Side-chain swaps in a minibinder for an Mth938-like protein

The target is an Mth938-like domain-containing protein from Paracoccaceae: MSLLTEANFGASLPIDGYGPGFFRVAGEVHYGNLWLMADQKGDWGGLDDFAALEALSGQIDLLFVGTGPQLAHLPKPLVDALEARGIMCEPMATPTAARSYNVLLSEGRRVGCALLAMPEKV

The starting design is a helical minibinder of 94 residues: SKSRIVQKILKTILKIVDKVREVIIKLEAEAEKDTGETEKEKKERKALEQFLDFLIAKLRVLIGEYKREGSERIFREILKVFAEFMKTFKELMQ

Predicted starting complex, target first:
Amino acid sequence: MSLLTEANFGASLPIDGYGPGFFRVAGEVHYGNLWLMADQKGDWGGLDDFAALEALSGQIDLLFVGTGPQLAHLPKPLVDALEARGIMCEPMATPTAARSYNVLLSEGRRVGCALLAMPEKV
Amino acid sequence: SKSRIVQKILKTILKIVDKVREVIIKLEAEAEKDTGETEKEKKERKALEQFLDFLIAKLRVLIGEYKREGSERIFREILKVFAEFMKTFKELMQ
């Protein structure tokens, strides 16, 4: 079987969309908070979860951190943990982080993202 | 040397970026005080601020790539992105 579309797209995992409590990544729905880099993705425990992101050391230069519907400050322990691994952090509202990640990923940059999911409706 | 001059330019770019970020923070705080800004004006300001944030992220990535590779092509790209950053900042401040 030939997957010509997949070959043209490479191994990259772009963010196709998002909604309340979920992301769509390369055609697959991911529920909850997400970390994403090139050809890998996983569950993220949120701003207090450093372990999921420390594995990205040496693989990316900059991590977009999507803080939900509004920009928020990152906890110092998270920033310190990533900087100790040589990973720059850029906090953004989640929609902005997802778009910025897609653009730089499409340019071949060494970027990842860790996104808080958008809130479910009240 | 040429490398030293480039490193000084990159440091200057990062200093300017830091100062602009401080200005944007103050601008956002003043806008929060209900200065008579319309919803259309607010959306336009937010879009420019979001684009500036993206350009800062791109500059930081490119500067890191330059430090690893030393490529003149990457340095030229840094200058192009910085020019767009300054143009966008001027637009925000008008």
């Amino acid at each position: 079987m030939s997957l010509l579309t997949e070959a043209n797209f490479g191994a990259s995992l772009p963010i196709d969309g998002y909604g309340p409590g979920f992301f769509r990544v390369a055609g697959e729905v991911h529920y909850g908070n997400l970390w994403l880099m090139a050809d890998q993705k996983g569950d993220w425990g949120g701003l207090d979860d450093f372990a999921a992101l420390e594995a990205l050391s040496g693989q990316i230069d900059l991590l977009f951190v999507g803080t939900g519907p509004q920009l928020a400050h990152l906890p110092k322990p998270l920033v310190d943990a990533l900087e100790a691994r040589g990973i720059m952090c850029e906090p953004m509202a989640t929609p902005t982080a997802a778009r910025s990640y897609n653009v730089l990923l499409s340019e071949g940059r060494r970027v990842g993202c860790a996104l808080l999911a958008m809130p479910e409706k009240v | 040397s040429k490398s030293r001059i480039v490193q000084k330019i990159l440091k200057t770019i990062l200093k300017i970026v830091d100062k602009v970020r401080e200005v944007i923070i103050k601008l956002e705080a003043e806008a929060e005080k209900d200065t008579g800004e319309t919803e259309k004006e607010k959306k336009e300001r937010k879009a420019l601020e979001q684009f500036l944030d993206f350009l800062i992220a791109k500059l930081r990535v490119l500067i890191g790539e330059y430090k690893r590779e030393g490529s003149e092509r990457i340095f030229r790209e840094i200058l192009k992105v910085f020019a767009e950053f300054m143009k966008t900042f001027k637009e925000l401040m008008q």

The site on the target combines nonpolar strand residues (L62, F64, M88) with a helix face (T96, S100, V103, L104), and around them lie the charged D61, E90, E107, R109 and R110. The binder lays its second helix across this surface, while R21 reaches in from its first helix. All structures and effects on binding described here come from a computer model's predictions, and none is measured. Each mutant is made by swapping binder residues in the running best, which at first is the starting design.

1. What comes of R to S at position 21, R to V at position 60, L to I at position 62 and E to I at position 65? The calculation strongly disfavors this mutant and finds no reliable placement for it. The swaps remove the salt bridges from binder R21 and R60 to target E90, and from binder E65 to target R109. Lost charge pairing is a likely cause, though no single swap can be blamed.

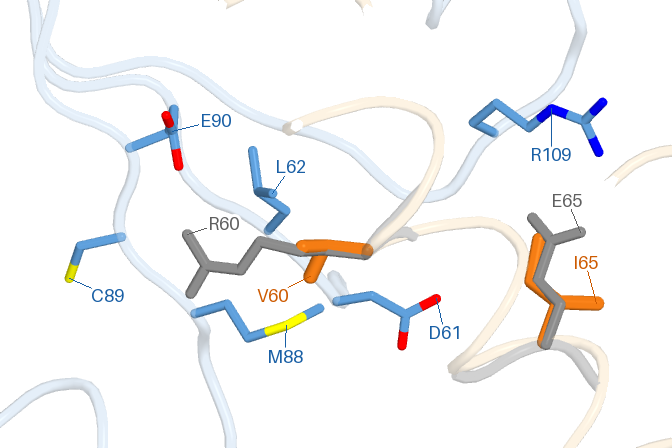
R to V at position 60 and E to I at position 65 are overlaid on the earlier pose near target M88, E90 and R109, with old side chains gray, new ones orange and target residues blue. These views use one predicted model apiece and draw its polar contacts as dashes; the discussion ignores those that don't recur across predictions.

2. How do I to Q at position 25 and Q to E at position 50 fare? The modelled interaction gets stronger, and this mutant becomes the running best. Position 25 has no lasting contact with the target in either form, and binder E50 rests against target T96 as the glutamine does. These contacts do not explain the gain or show which swap supplies it.

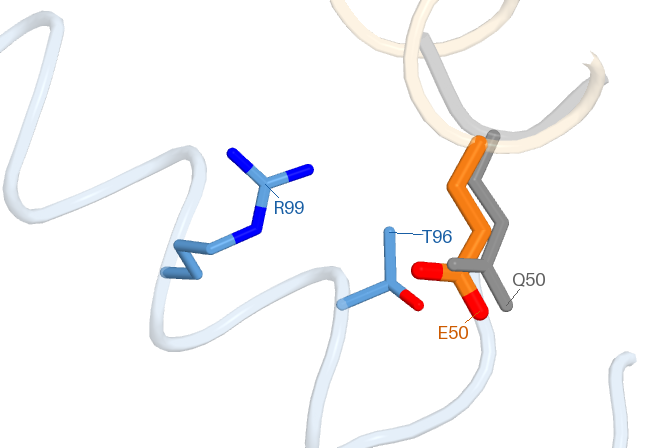
Q to E at position 50 is shown with target T96 and R99.

3. What does V to S at position 61 do? It makes the modelled interaction much weaker. The valine sits against target L62 and R109, whereas the serine hydrogen-bonds to R109, which the binder's own L62 now also touches. A small polar group seems a poor substitute for a branched nonpolar one here, even with a new hydrogen bond.

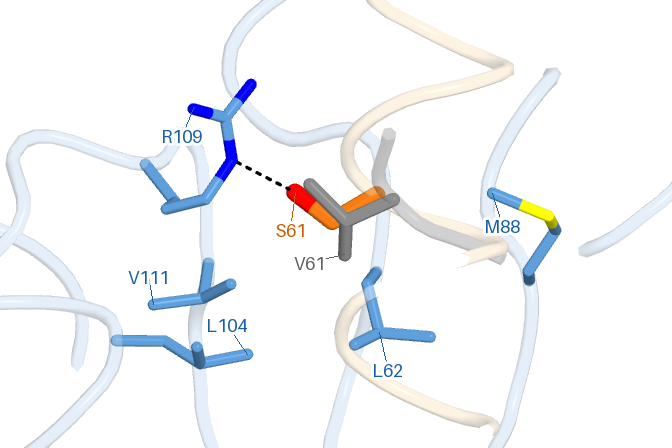
V to S at position 61 is shown among target L62, M88, L104, R109 and V111.

4. What about G to R at position 64? The calculation favors this swap, and it joins the running best. Glycine makes no lasting contact, but arginine lies against target D61 and M88, forms a salt bridge with D61 and hydrogen-bonds to the backbone of target G86. Binder E50 also gains a hydrogen bond to target T96. The long, positive side chain probably helps by reaching loops that glycine cannot.

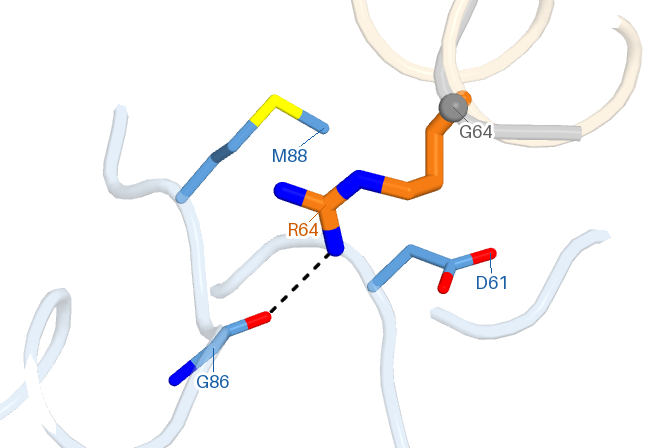
G to R at position 64 appears beside target D61, G86 and M88.

5. What follows from E to K at position 50, F to Y at position 54, I to F at position 56 and E to K at position 65? The modelled interaction gets far weaker, and the binder's placement becomes uncertain. In the running best, binder E50 and E65 pair with target R99 and R109 respectively, so the lysines would face like charges. Tyrosine also adds a hydroxyl where binder F54 meets target S100, V103 and L104. Any of the swaps could contribute.

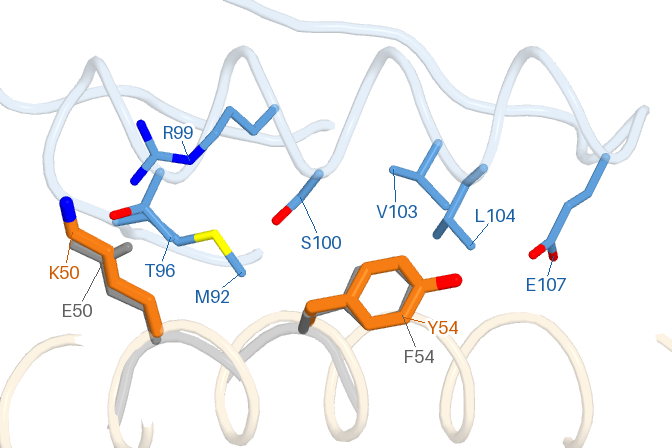
F to Y at position 54 and E to K at position 50 are overlaid on the earlier pose near target T96, R99, V103 and L104.

6. How does the design respond to E to P at position 50 and K to Y at position 58? The pair is heavily disfavored by the calculation, and no dependable complex emerges. Proline may distort the second helix, and it cannot keep the glutamate's polar links to target T96 and R99. Tyrosine replaces a lysine that leans on target L104 and pairs with E107. Either change could be responsible.

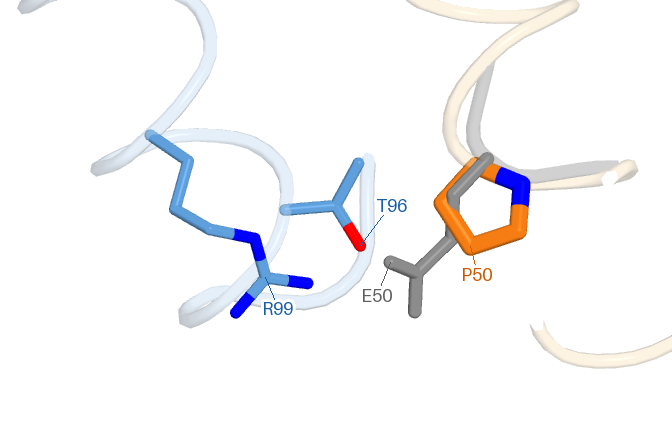
E to P at position 50 is superimposed on the earlier pose beside target T96 and R99.

7. What happens with E to A at position 50 alone? The modelled interaction stays about the same, and the running best keeps E50. Alanine only grazes target T96, giving up the hydrogen bond to it and the salt bridge to target R99. Those links therefore appear to add little.

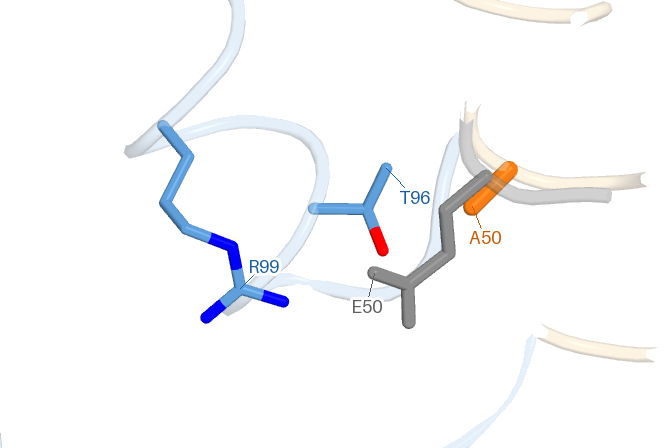
E to A at position 50 is shown with target T96 and R99.

8. What is the effect of V to A at position 23, E to D at position 50, V to I at position 61 and M to N at position 93? The calculation sees little difference, so none is carried forward. Aspartate preserves the links to target T96 and R99, and positions 23 and 93 stay off the interface. Isoleucine touches target D61 in place of L62 and R109, but it remains branched and nonpolar, which may be why it is tolerated.

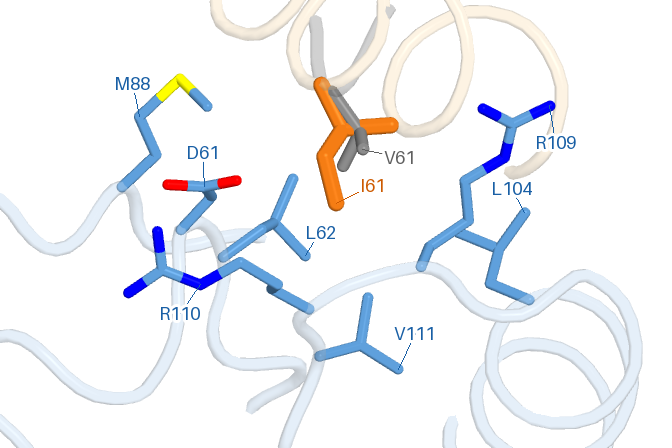
V to I at position 61 appears among target D61, L62, M88 and R109.

9. Where do E to Y at position 50 and R to T at position 60 lead? They lead to a much weaker modelled interaction, with no trustworthy pose. Binder R60 lies against target M88, hydrogen-bonds to the backbone of C89 and pairs with E90, a role that short, neutral threonine is unlikely to fill. Since position 50 tolerates alanine, losing the arginine is the likelier cause, although the bulky tyrosine cannot be cleared.

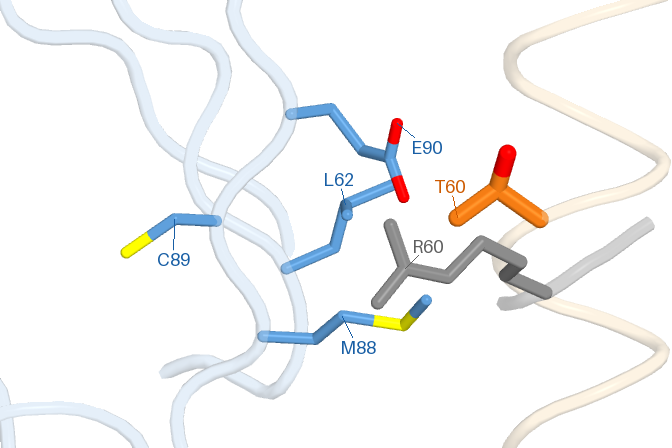
R to T at position 60 is shown with target L62, M88, C89 and E90.

10. How does A to Y at position 57 fare? It is strongly disfavored by the calculation, which cannot place the binder with confidence. The alanine's methyl group fits against target F64 and E90 in the middle of the interface. There is probably no room there for an aromatic ring.

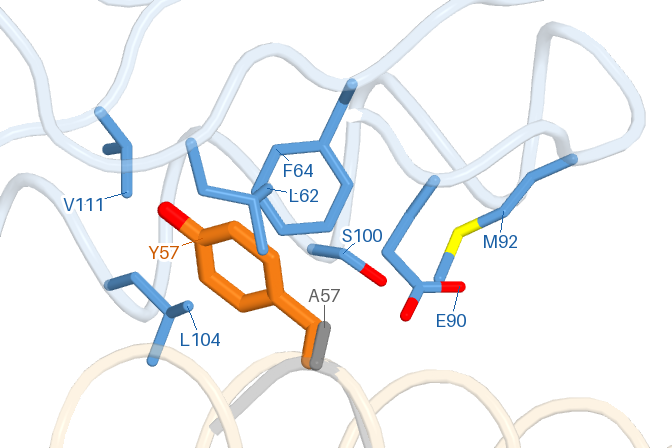
A to Y at position 57 is overlaid on the earlier pose near target F64, E90, M92 and L104.

11. Does K to E at position 46 make a difference? The modelled interaction is essentially unchanged, and the swap is not kept. Neither side chain holds a steady contact with the target, which likely explains why reversing the charge matters so little.

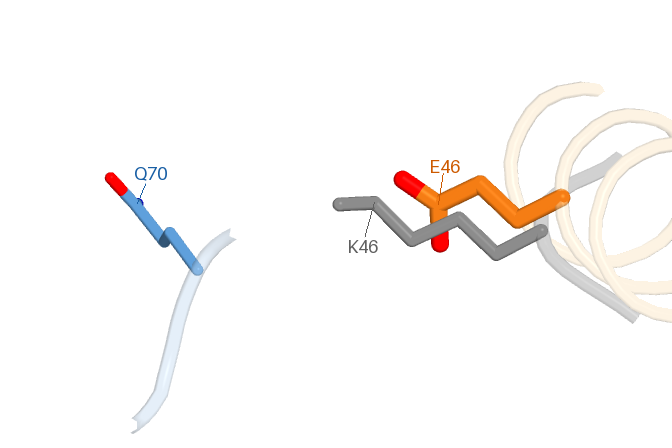
K to E at position 46 is shown with target Q70.

12. And R to E at position 60? The modelled interaction becomes far weaker, and no clear pose remains. The swap removes the arginine that engages target M88, C89 and E90, and would put a negative charge beside E90. As a lone swap, it shows that this position matters in the model, probably through charge pairing and reach.

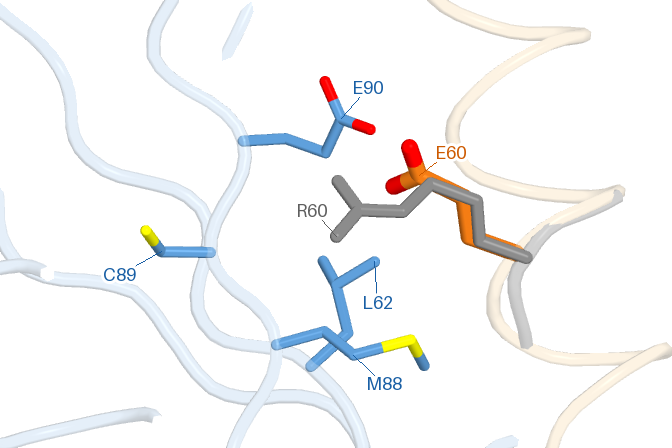
R to E at position 60 is superimposed on the earlier pose beside target M88, C89 and E90.

13. What results from R to A at position 21 with A to F at position 57? The calculation disfavors the mutant by a wide margin and gives it no reliable placement. Alanine cannot keep the salt bridge from binder R21 to target E90, and phenylalanine would likely crowd target F64. Crowding alone might suffice, so the worth of R21 remains unsettled.

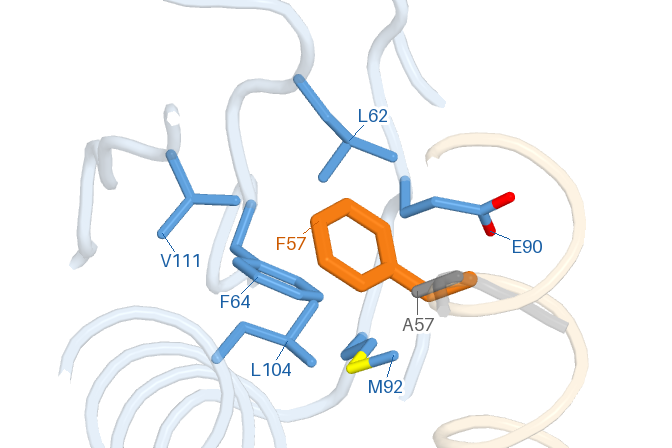
A to F at position 57 is overlaid on the earlier pose near target L62, F64, E90 and M92.

14. What does A to L at position 57 do? The modelled interaction again gets much weaker, leaving the pose uncertain. Leucine is nonpolar and suits helices, as alanine does, so its size is the most plausible problem next to target F64 and E90.

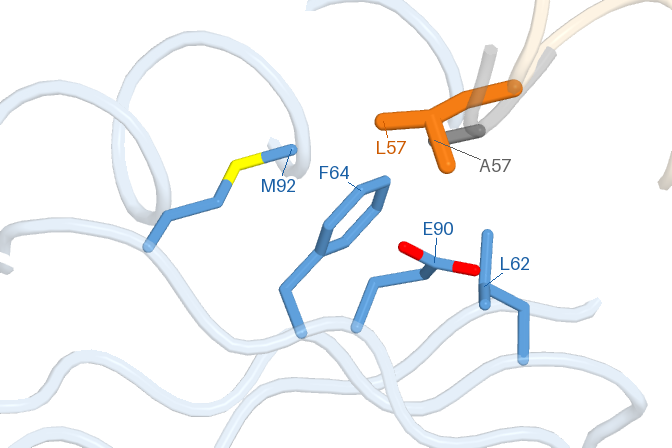
A to L at position 57 appears with target L62, F64, E90 and M92.

15. How does R to D at position 68 turn out? It is neither favored nor disfavored to any real degree, and the running best keeps R68. The arginine pairs with target D61 but also lies against the positive target R110. Aspartate loses both contacts and brings its own like charge near D61. In such mixed surroundings, gains and losses may cancel.

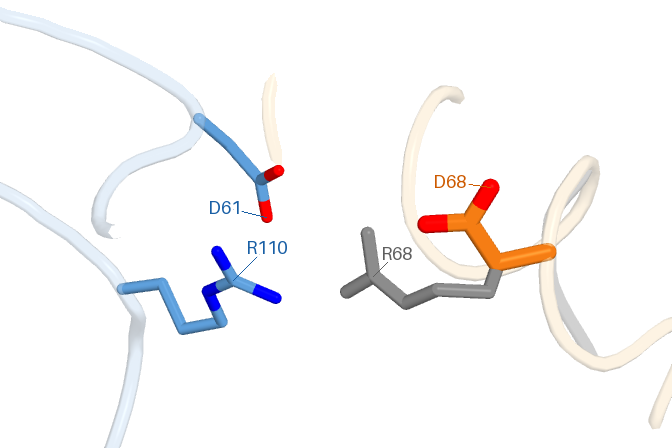
R to D at position 68 is shown with target D61 and R110.

16. What comes of D to V at position 53, A to G at position 57, V to F at position 61 and R to D at position 68? This mutant is sharply disfavored by the calculation, with no convincing complex. Glycine removes the methyl group facing target F64 and may loosen the helix, while phenylalanine may be too large beside target L62 and R109. Binder D53 only brushes target M92, and the swap at 68 is neutral alone. Positions 57 and 61 are thus the main suspects, though neither is isolated.

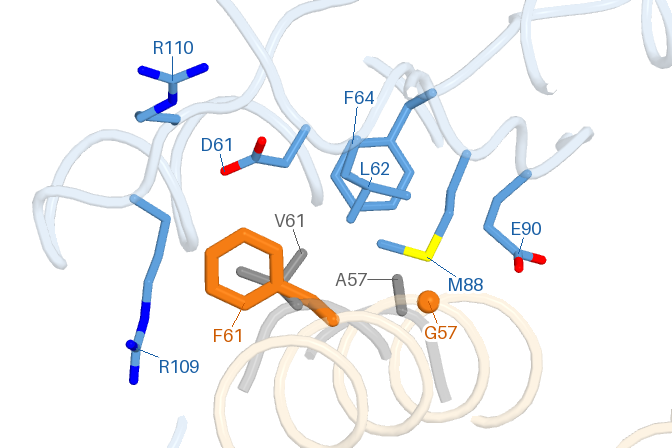
V to F at position 61 and A to G at position 57 appear near target L62, F64, E90 and R109.

17. What happens with V to F at position 17, D to Q at position 53, F to L at position 54 and F to L at position 85? The modelled interaction gets stronger, and all four swaps enter the running best. Binder L54 meets target S100, V103 and L104 just as phenylalanine does, and binder Q53 lightly touches target P91 and T96 as well as M92. Positions 17 and 85 make no lasting target contact. A better fit on the target helix or altered packing within the binder could be the reason, but the credit belongs to the group.

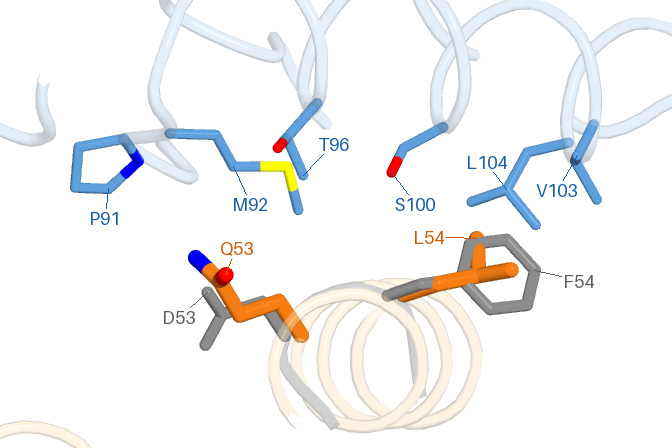
F to L at position 54 and D to Q at position 53 are shown with target P91, M92, T96, S100, V103 and L104.

18. How do Q to F at position 25, E to I at position 50, L to F at position 54 and L to Y at position 85 fare? The calculation disfavors them, and the running best stands. Binder F25 reaches target L71, A72 and H73, while binder E28 and R60 gain packing against target L71 and E90 respectively. Binder I50 still touches target T96 but loses the polar links, position 54 keeps its partners, and position 85 stays off the interface. The contacts do not clearly explain the decline, and touching more of the target does not prevent it.

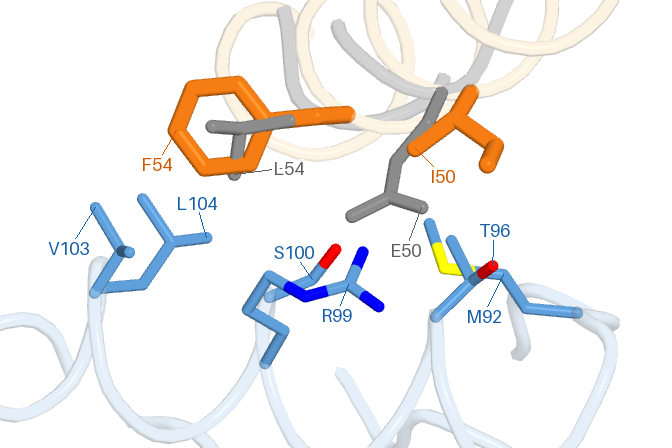
L to F at position 54 and E to I at position 50 are shown with target T96, R99, S100, V103 and L104.

The best design overall is mutant 17, which the calculation favors far above the start: SKSRIVQKILKTILKIFDKVREVIQKLEAEAEKDTGETEKEKKERKALEEFLQLLIAKLRVLIREYKREGSERIFREILKVFAELMKTFKELMQ

It carries Q25 and E50 from mutant 2, R64 from mutant 4, and F17, Q53, L54 and L85 from mutant 17. Its interface is predicted with confidence. In this model, binder R64 still lies against target D61 and M88 and bonds to the G86 backbone, while the salt bridge to D61 comes from binder R68.

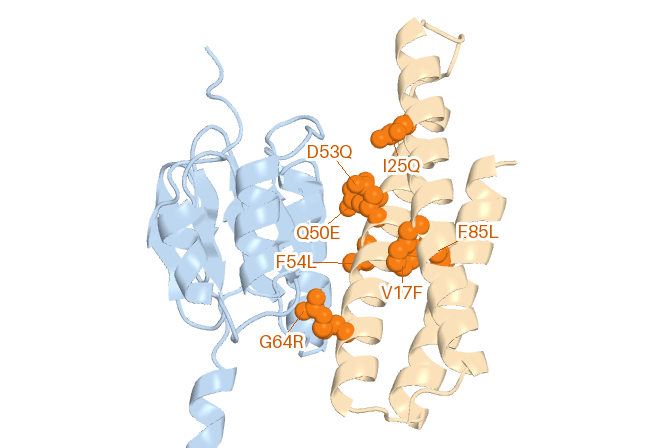
The whole final complex is shown with the target pale blue, the binder pale orange and the side chains that differ from the start as orange spheres.

What, then, does this target want from a binder? The predictions favor a helix with a closely fitting nonpolar center and long, charged side chains beside it. At the center, they favor alanine at binder position 57 against target F64, and a branched nonpolar residue at 61, with valine retained and isoleucine apparently tolerated. A nonpolar residue at 54, leucine in the best design, covers target V103 and L104. Alongside, they favor arginine at 60 for target E90 and the C89 backbone, and arginine at 64 for target D61, G86 and M88. Binder R21, K58 and E65 keep salt bridges to target E90, E107 and R109 respectively, though none is tested alone, and binder positions 46, 50 and 68 allow some variation. The predictions argue most clearly against larger side chains at 57, serine at 61 and a negative charge at 60. On the less direct evidence of combined swaps, they also discourage an aromatic ring at 61 and introducing proline or glycine into the contact helix.